# Shaping a nanobody against a hemerythrin

A glutamate on a helix stood in the middle of this site, flanked by nonpolar side chains and, farther out, by arginines. It belonged to the target, a hemerythrin from an Acidimicrobiaceae bacterium. Nothing here was measured: every structure and every effect on binding was predicted.

Target sequence: MDAIELLTGDHDEVRRLFDQFRSASDADNEDQERELQRQIFVELETHTRIEEDVFYPAVKELGVDGLTETVAEGIQEHHVVKVLMREIEDLSDHSVFKAKMTVLIENVEHHAEEEESDIFPQLREHMGQERLDELGDQLAAAK

Starting nanobody: EVQLVESGGGLVQAGGSLRLSCVASGIDLDDDLLAWYRQPPGNERDWVATILDDFTKYADSVKGRFTVSRDNAKNTLYLQMNSLEPEDTATYYCWDVLNDIWGQGTLVTVSS

In silico complex, binder last:
């Protein structure tokens, strides 16, 4: 499994959890909302960590114009997500919890879409399949 | 003052076990996203394990040998390390991920 397939799979798992959260939220099932919020947070911690520790350094090494700036933006998007996660962690107000989870989900979906549209094609063009496979192994080992 | 303090490190023979503790003061660890990291000598910090409530994840290198747990009544995070090998030698840190608070670390040395 190459790096793009692995990270796309991670994005799809997170999207699956987001769909489940939306269903629980629509039903006002507070216990399930919190259960899914915890699952989402563990998945987001893992995903942002392997991107920052393994993936983003490899992307920057390509030396493609604009990718270093794109990575820097991605790191700031991770930061915004972490700020929201911290604020949600201690919330007791259910309506504010729903609102912040909605904003968190939208930010993560936007971030994942940007990686899939702006970074992954550049890797396909410039990295070569052998390096993508190696990076995939490195990402899997870091999970 | 908010602090995380690790303890339980030391010298152990390969194949042995240790239990690390991370005690929090000034902050309640209940419901927090918590992690263990380790820094082998001369290397960068490596992720070891993450816990939130009853959801846990482990690095492949420690899966099946290490168990993360917590005792909310003692405000303490634990790392049970079994079947230790020399490559497990590192300073081990606990981290409250979303509050971004690190402990000072506890040294584990595994001798062959």
């Amino acid at each position: 499994m190459d790096a793009i397939e692995l990270l796309t799979g991670d994005h799809d798992e997170v999207r699956r959890l987001f769909d489940q959260f939306r269903s629980a939220s629509d039903a006002d099932n507070e216990d399930q909302e919190r259960e899914l919020q915890r699952q989402i947070f563990v998945e987001l911690e893992t995903h942002t960590r392997i991107e920052e520790d393994v993936f983003y350094p490899a992307v920057k090494e390509l030396g493609v114009d604009g990718l270093t700036e794109t990575v820097a933006e991605g790191i700031q998007e991770h930061h915004v997500v972490k700020v929201l996660m911290r604020e949600i962690e201690d919330l007791s107000d259910h309506s504010v919890f729903k609102a912040k989870m909605t904003v968190l989900i939208e930010n993560v979906e936007h971030h994942a879409e940007e990686e899939e549209s702006d970074i992954f094609p550049q890797l396909r063009e410039h990295m070569g399949q052998e390096r993508l496979d190696e990076l995939g192994d490195q990402l899997a080992a870091a999970k | 003052e908010v602090q995380l303090v690790e303890s339980g490190g030391g010298l152990v023979q390969a194949g042995g076990s240790l239990r690390l503790s991370c005690v929090a003061s000034g902050i309640d660890l209940d419901d927090d996203l918590l992690a263990w990291y380790r820094q082998p000598p001369g290397n960068e910090r490596d992720w070891v394990a993450t816990i939130l409530d009853d959801f846990t994840k482990y690095a492949d290198s420690v899966k099946g040998r290490f168990t993360v747990s917590r005792d909310n009544a003692k405000n303490t995070l634990y790392l049970q390390m079994n079947s230790l090998e020399p490559e497990d030698t590192a300073t081990y840190y606990c981290w409250d991920v979303l509050n971004d608070i690190w402990g000072q670390g506890t040294l584990v040395t595994v001798s062959s």

Numbering runs sequentially along each chain and follows no antibody scheme. Every substitution was made in the binder, and each round was built on and compared with the best design so far.

## Round 1: A59→I

With A59→I, the binder was predicted to hold the target much more tightly. This CDR2 alanine had only grazed target K143, and isoleucine brushed both A141 and K143. The larger side chain may have filled space beside the end of the target chain, though such light contacts hardly explained so large a gain. I59 was carried forward.

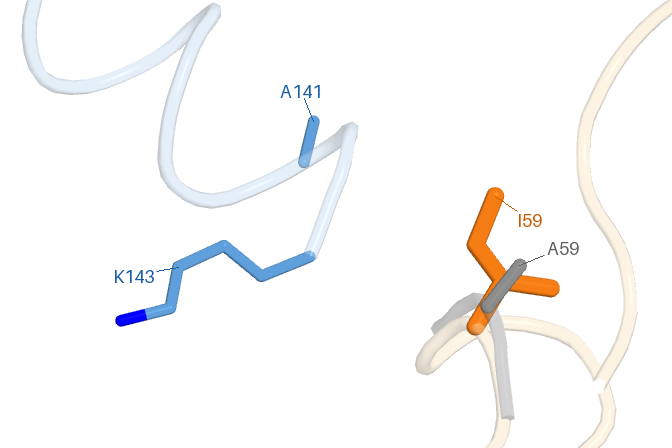
A59→I beside target A141 and K143, with the old side chain gray, the new one orange and target residues blue. Here and below, any dashes link polar atoms that lie close in one sampled model; the text counts only contacts that most of the models share.

## Round 2: T50→R and F55→Y

Together, T50→R and F55→Y were a large loss for predicted binding. In CDR2, T50 had hydrogen-bonded to the central glutamate, target E45, while F55 had rested against target E35, R38 and Q39. The variant could not be placed reliably and was dropped, with neither substitution's share known.

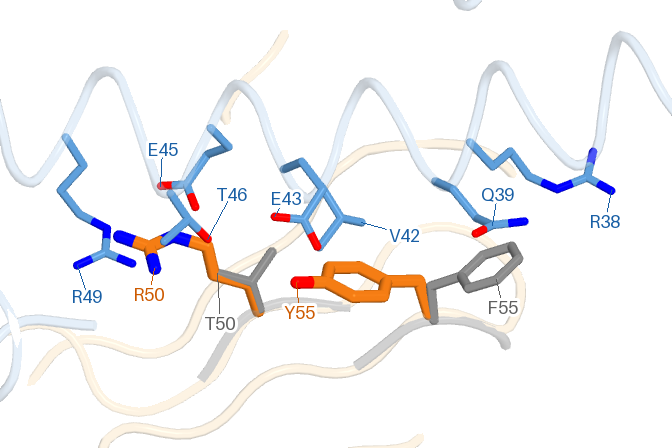
T50→R and F55→Y laid onto the earlier pose, near target R38, Q39, E45 and R49.

## Round 3: L29→F

The L29→F mutant looked like a step backward in the prediction. Neither side chain at this CDR1 position kept contact with the target. Elsewhere, binder D96 no longer sat near the like charge of target E89, which should have helped, so the contacts did not explain the result. L29 stayed.

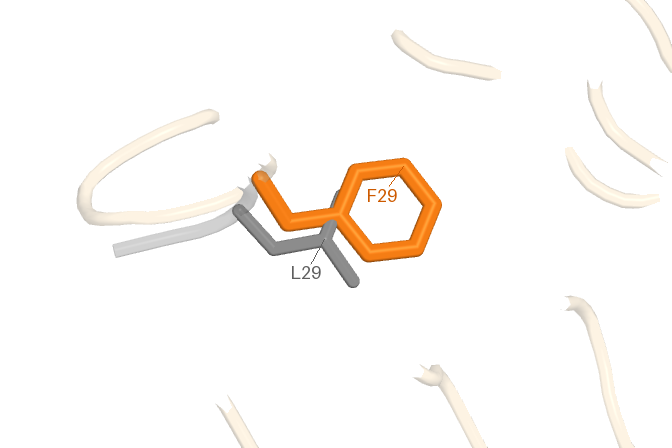
L29→F, with no target residue near enough to draw.

## Round 4: D32→V and D100→Q

Following D32→V and D100→Q, computed affinity increased. In CDR1, D32 had pressed against target E89, with its negative charge close to both E89 and D90. Valine only brushed E89 and plausibly relieved that repulsion. Position 100, in CDR3, had no lasting contact before or after.

Binder D31 also gained a salt bridge to target R38, binder T50 and V97 settled against target E45, and binder L52 lost touch with target V42. Neither substitution was tested alone, and both were kept.

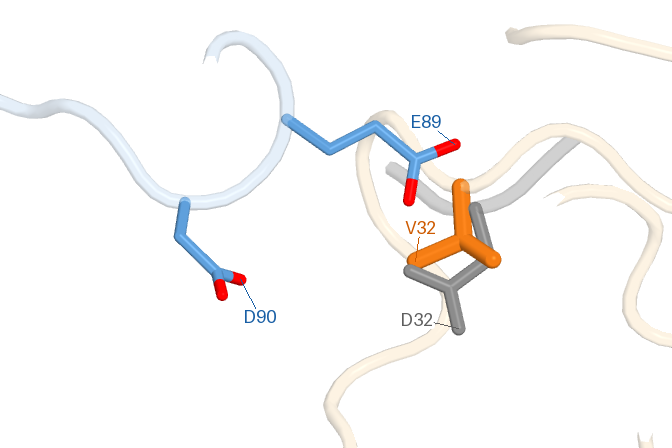
D32→V beside target E89 and D90.

## Round 5: F55→K

With F55→K, the modelled binder appeared to bind far less tightly. Phenylalanine had covered target E35, R38 and Q39, whereas the lysine variant had no dependable placement. Charged and polar residues such as these have carbon stems that nonpolar groups can lie against. Lysine probably suited that surface poorly and brought a positive charge near R38. It was not kept.

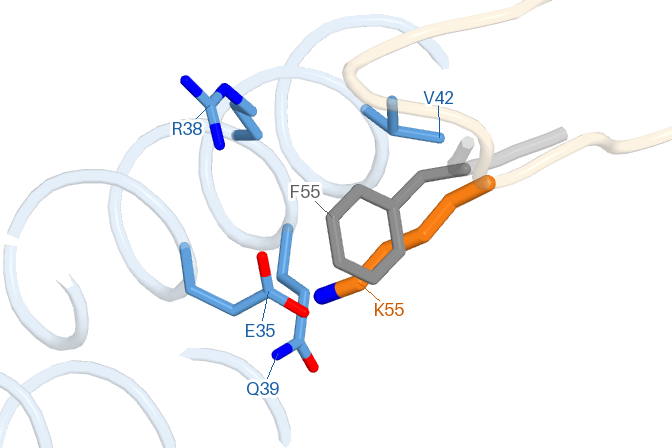
F55→K laid onto the earlier pose, near target E35, R38, Q39 and V42.

## Round 6: T50→N

T50→N was a heavy loss for predicted binding. Threonine had both touched target E45 and hydrogen-bonded to it, and with asparagine the binder's position became uncertain. Asparagine can also donate hydrogen bonds, which suggested that threonine's compact shape and the placement of its hydroxyl mattered. T50 stayed.

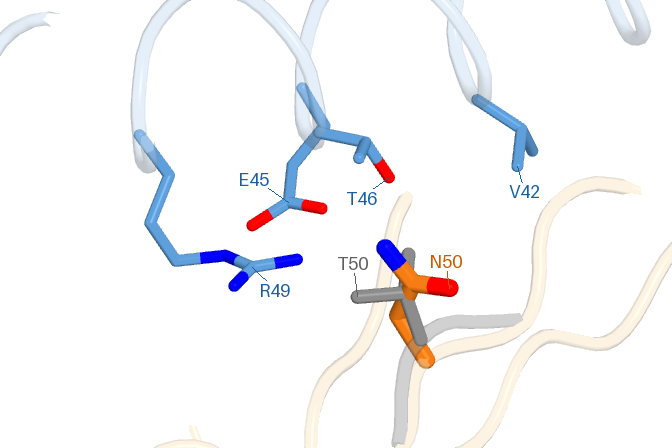
T50→N overlaid on the earlier pose, with target V42, E45, T46 and R49.

## Round 7: L33→N

Frankly, the L33→N mutant looked like a long step backward in the model. This CDR1 leucine had lain against target E45 while its backbone hydrogen-bonded to target E89. No credible complex emerged with asparagine. Its backbone could in principle make the same bond, so lost nonpolar packing was the likelier cause. L33 was retained.

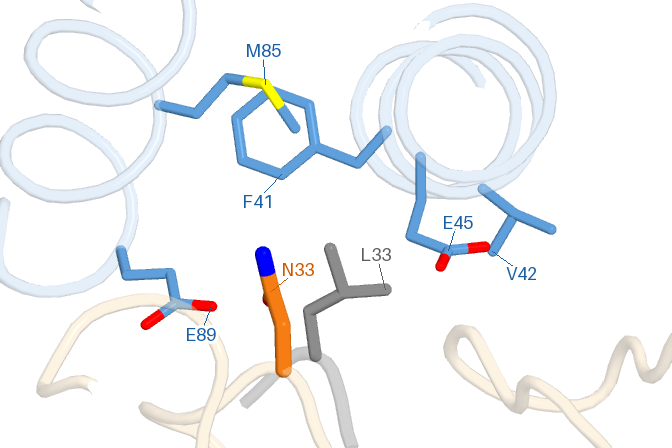
L33→N laid onto the earlier pose, among target F41, E45, M85 and E89.

## Round 8: T50→H

After T50→H, expected affinity fell far below that of the best design so far. Threonine's close fit to target E45 gave way to an unresolved binding arrangement. The histidine ring may have been too bulky for the space, and it was discarded.

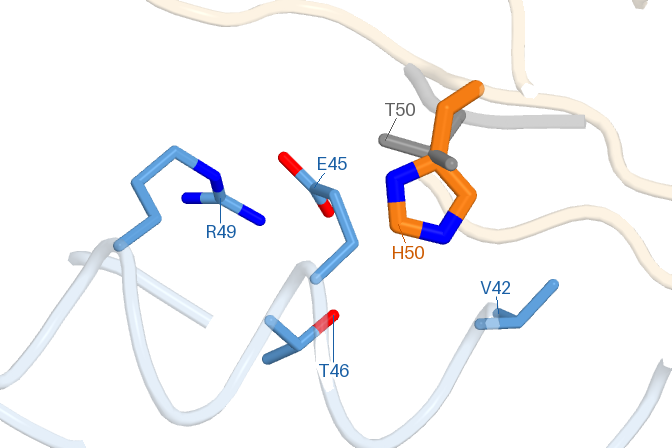
T50→H on the earlier pose, beside target V42, E45, T46 and R49.

## Round 9: D31→E and L33→A

With D31→E and L33→A, the binder was predicted to bind much more weakly. D31 had formed a salt bridge with target R38, and L33 had contacted target E45 and E89. The variant found no convincing position and was set aside. Glutamate kept the charge but lengthened its reach, while alanine removed most of a nonpolar side chain, so either could have contributed.

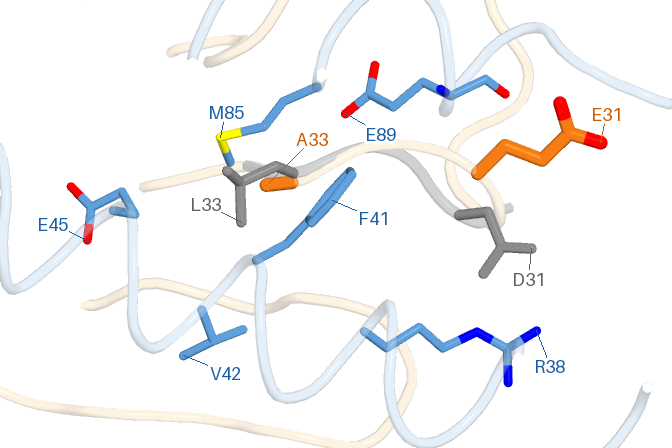
D31→E and L33→A laid onto the earlier pose, near target R38, F41, E45 and E89.

## Round 10: D31→L and T50→R

The pair D31→L and T50→R was a major loss for modelled binding. Leucine could not keep the salt bridge to target R38, and arginine replaced the small hydrogen-bond partner of target E45. No reliable complex was found, and neither was kept. An opposite charge facing E45 might seem attractive, but arginine may have lacked room.

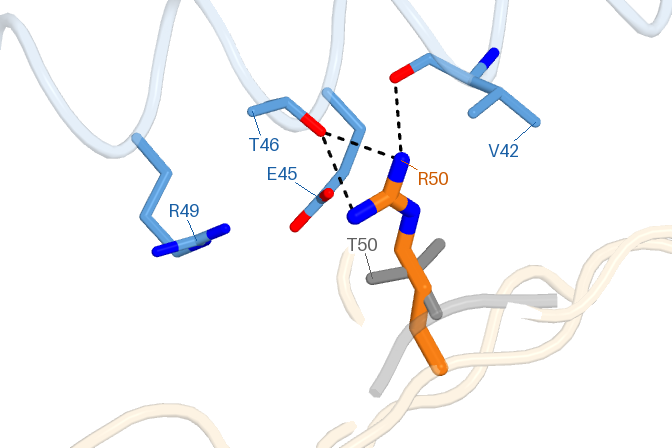
T50→R with target V42, E45, T46 and R49.

## Round 11: T50→V and L98→G

The mutant carrying T50→V and L98→G looked like a severe setback in the prediction. Valine resembled threonine in shape but lacked the hydroxyl for target E45. Glycine removed the CDR3 side chain that had leaned on target K82, M85 and R86. Either loss could have left the binder without a clear placement, and both substitutions were dropped.

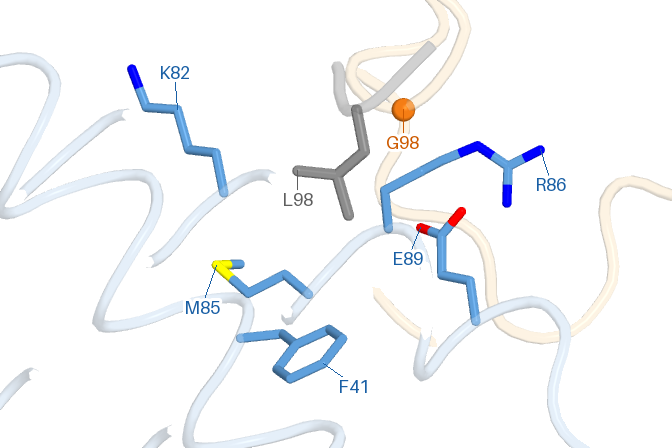
L98→G overlaid on the earlier pose, near target F41, K82, M85 and R86.

## Round 12: T50→Q and F55→M

Following T50→Q and F55→M, computed affinity decreased sharply. The old residues had met target E45 and the patch around target R38, respectively, but the new contacts could not be established. Glutamine may have been too long to reproduce threonine's hydrogen bond, although methionine's effect could not be separated. Neither was carried forward.

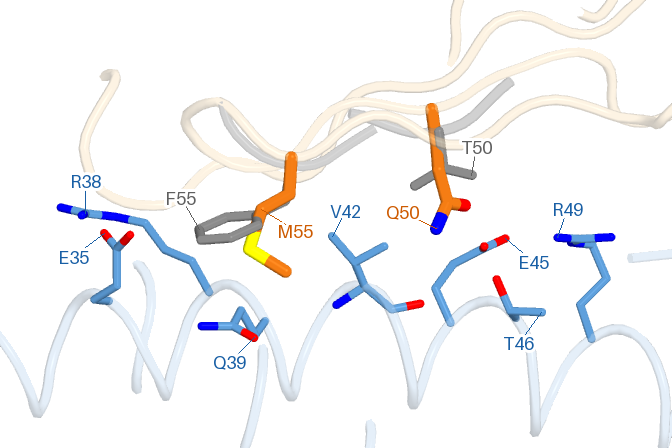
T50→Q and F55→M on the earlier pose, with target E35, R38, Q39 and E45.

## Round 13: L98→D

With L98→D, the binder was expected to bind far less tightly. Leucine had nestled against target K82, M85 and R86, and the aspartate variant yielded no trustworthy complex. Despite the positive charges there, this patch seemed to favor nonpolar contact with the methionine and the stems of its neighbors. L98 stayed.

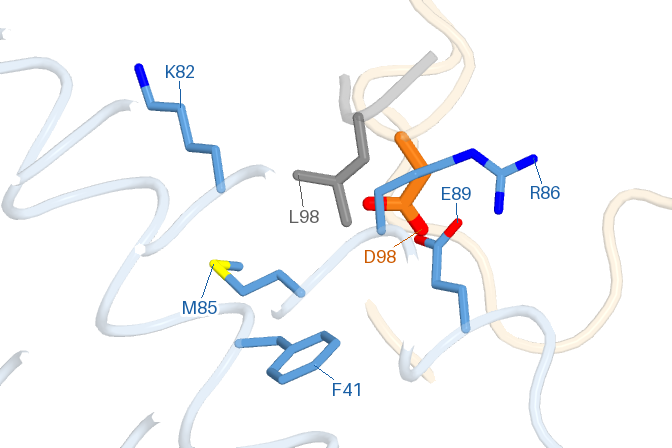
L98→D laid onto the earlier pose, near target K82, M85, R86 and E89.

## Round 14: L52→P

L52→P was a large loss for predicted binding. Leucine had sat against target R38 and F41, and with proline the binder's orientation was unclear. Proline has a shorter reach and constrains the backbone, so it may have both removed packing and distorted CDR2. L52 was retained.

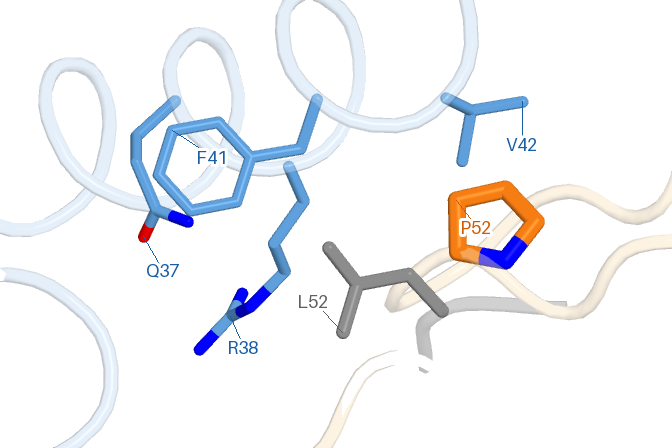
L52→P overlaid on the earlier pose, beside target Q37, R38, F41 and V42.

## Round 15: L33→Y

The L33→Y mutant looked like a big step backward in the model. Leucine had engaged target E45 and E89, but tyrosine's contacts could not be assigned with confidence. Read alongside the asparagine result, this suggested a need for a nonpolar side chain of moderate size. Tyrosine was not kept.

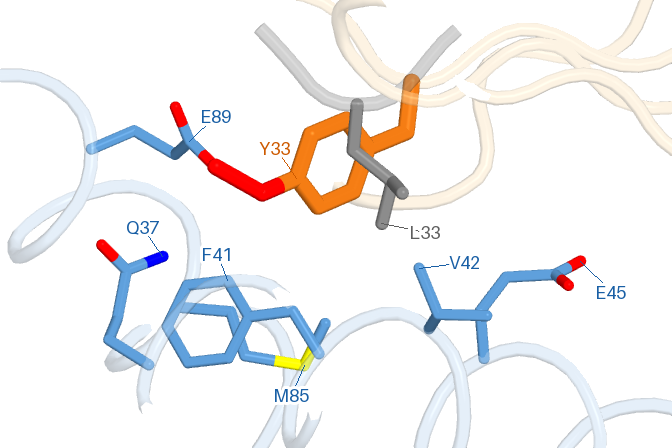
L33→Y among target F41, V42, E45, M85 and E89.

## Round 16: K57→M

After K57→M, predicted affinity dropped steeply. This CDR2 lysine had lain across target V42 and formed a salt bridge with target E43, whereas the variant had no well-defined position. Methionine offered a similar stem without the charge, which pointed to the salt bridge as the important part. K57 stayed.

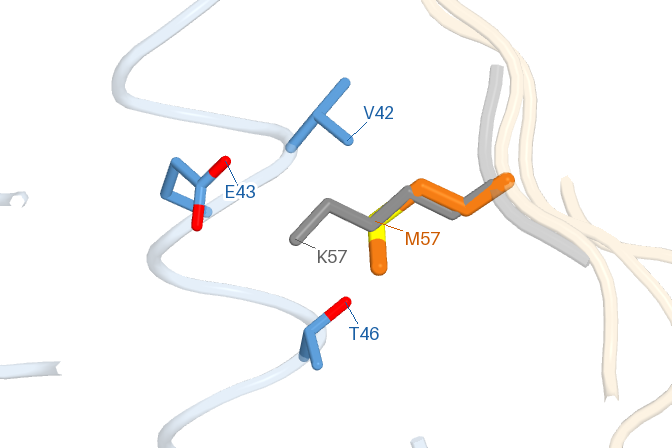
K57→M on the earlier pose, near target V42, E43 and T46.

## Round 17: F55→L

With F55→L, the modelled binder appeared to bind much more tightly. Leucine kept the contacts with target R38 and Q39 and exchanged E35 for the nonpolar V42. Binder L52 also regained V42, while binder T50 lost its packing against target E45 but kept the hydrogen bond. The smaller, branched side chain probably fitted the helix better than the flat ring. L55 was carried forward.

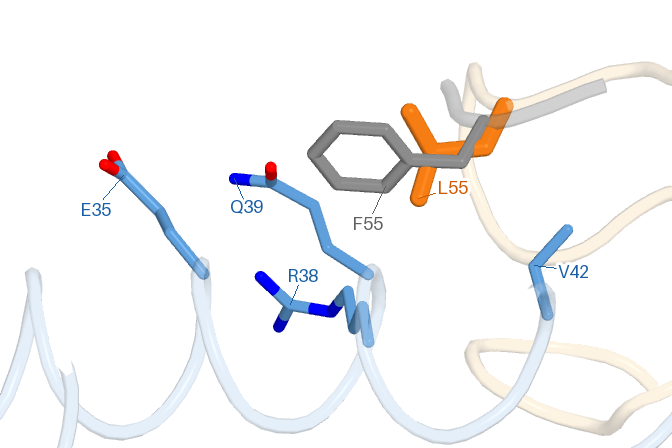
F55→L beside target E35, R38, Q39 and V42.

## Round 18: V32→F and N99→F

Together, V32→F and N99→F were a large loss for computed binding. V32 had touched target E89, and F32 reached F41, M85 and R86 as well. In CDR3, N99 had rested on and hydrogen-bonded to target R86, but F99 made no lasting contact.

The binder shifted, pairing its D30 with target R86 and its Y37 with target D53. It lost the salt bridge from its D31 to target R38 and the contacts of its L33 with target E45 and E89. The new contacts apparently could not repay those losses, and both substitutions were dropped.

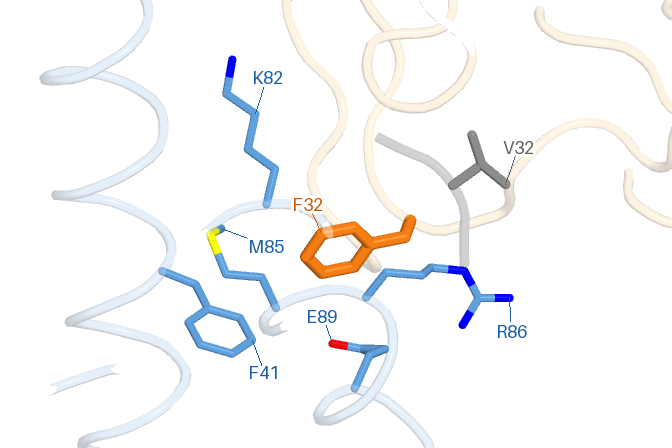
V32→F with the old binder laid onto the new pose, near target F41, M85, R86 and E89.

## What this target wanted from a binder

The best design overall came from round 17. It carried D32→V, F55→L, A59→I and D100→Q, had a confidently modelled interface, and was predicted to bind far better than the start.

Final nanobody: EVQLVESGGGLVQAGGSLRLSCVASGIDLDDVLLAWYRQPPGNERDWVATILDDLTKYIDSVKGRFTVSRDNAKNTLYLQMNSLEPEDTATYYCWDVLNQIWGQGTLVTVSS

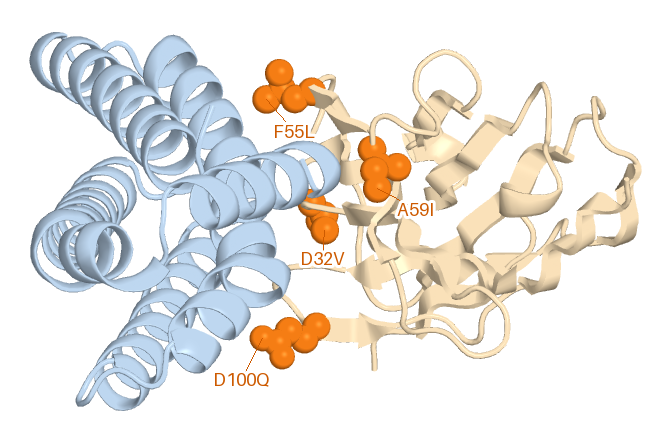
The whole final complex, with the target pale blue, the binder pale orange and the side chains changed from the start as orange spheres.

The predictions favored threonine at binder position 50, hydrogen-bonded to target E45. Every variant that replaced it fared far worse, though only asparagine and histidine were tested alone. Around it they favored medium-sized nonpolar side chains: binder L33 on target E45, L52 and L55 along the target helix from R38 to V42, and L98 against target F41, M85 and R86. At the edge, binder position 59 did much better with isoleucine than with alanine.

The favored design also matched polar partners, joining binder K57 to target E43, binder D31 to target R38 and binder N99 to target R86, while the uncharged binder V32 faced target E89. Of these, only K57 was probed alone. The predictions argued against removing its charge, enlarging position 50, placing charges at 55 or 98, putting proline at 52, or using a polar or bulky aromatic side chain at 33.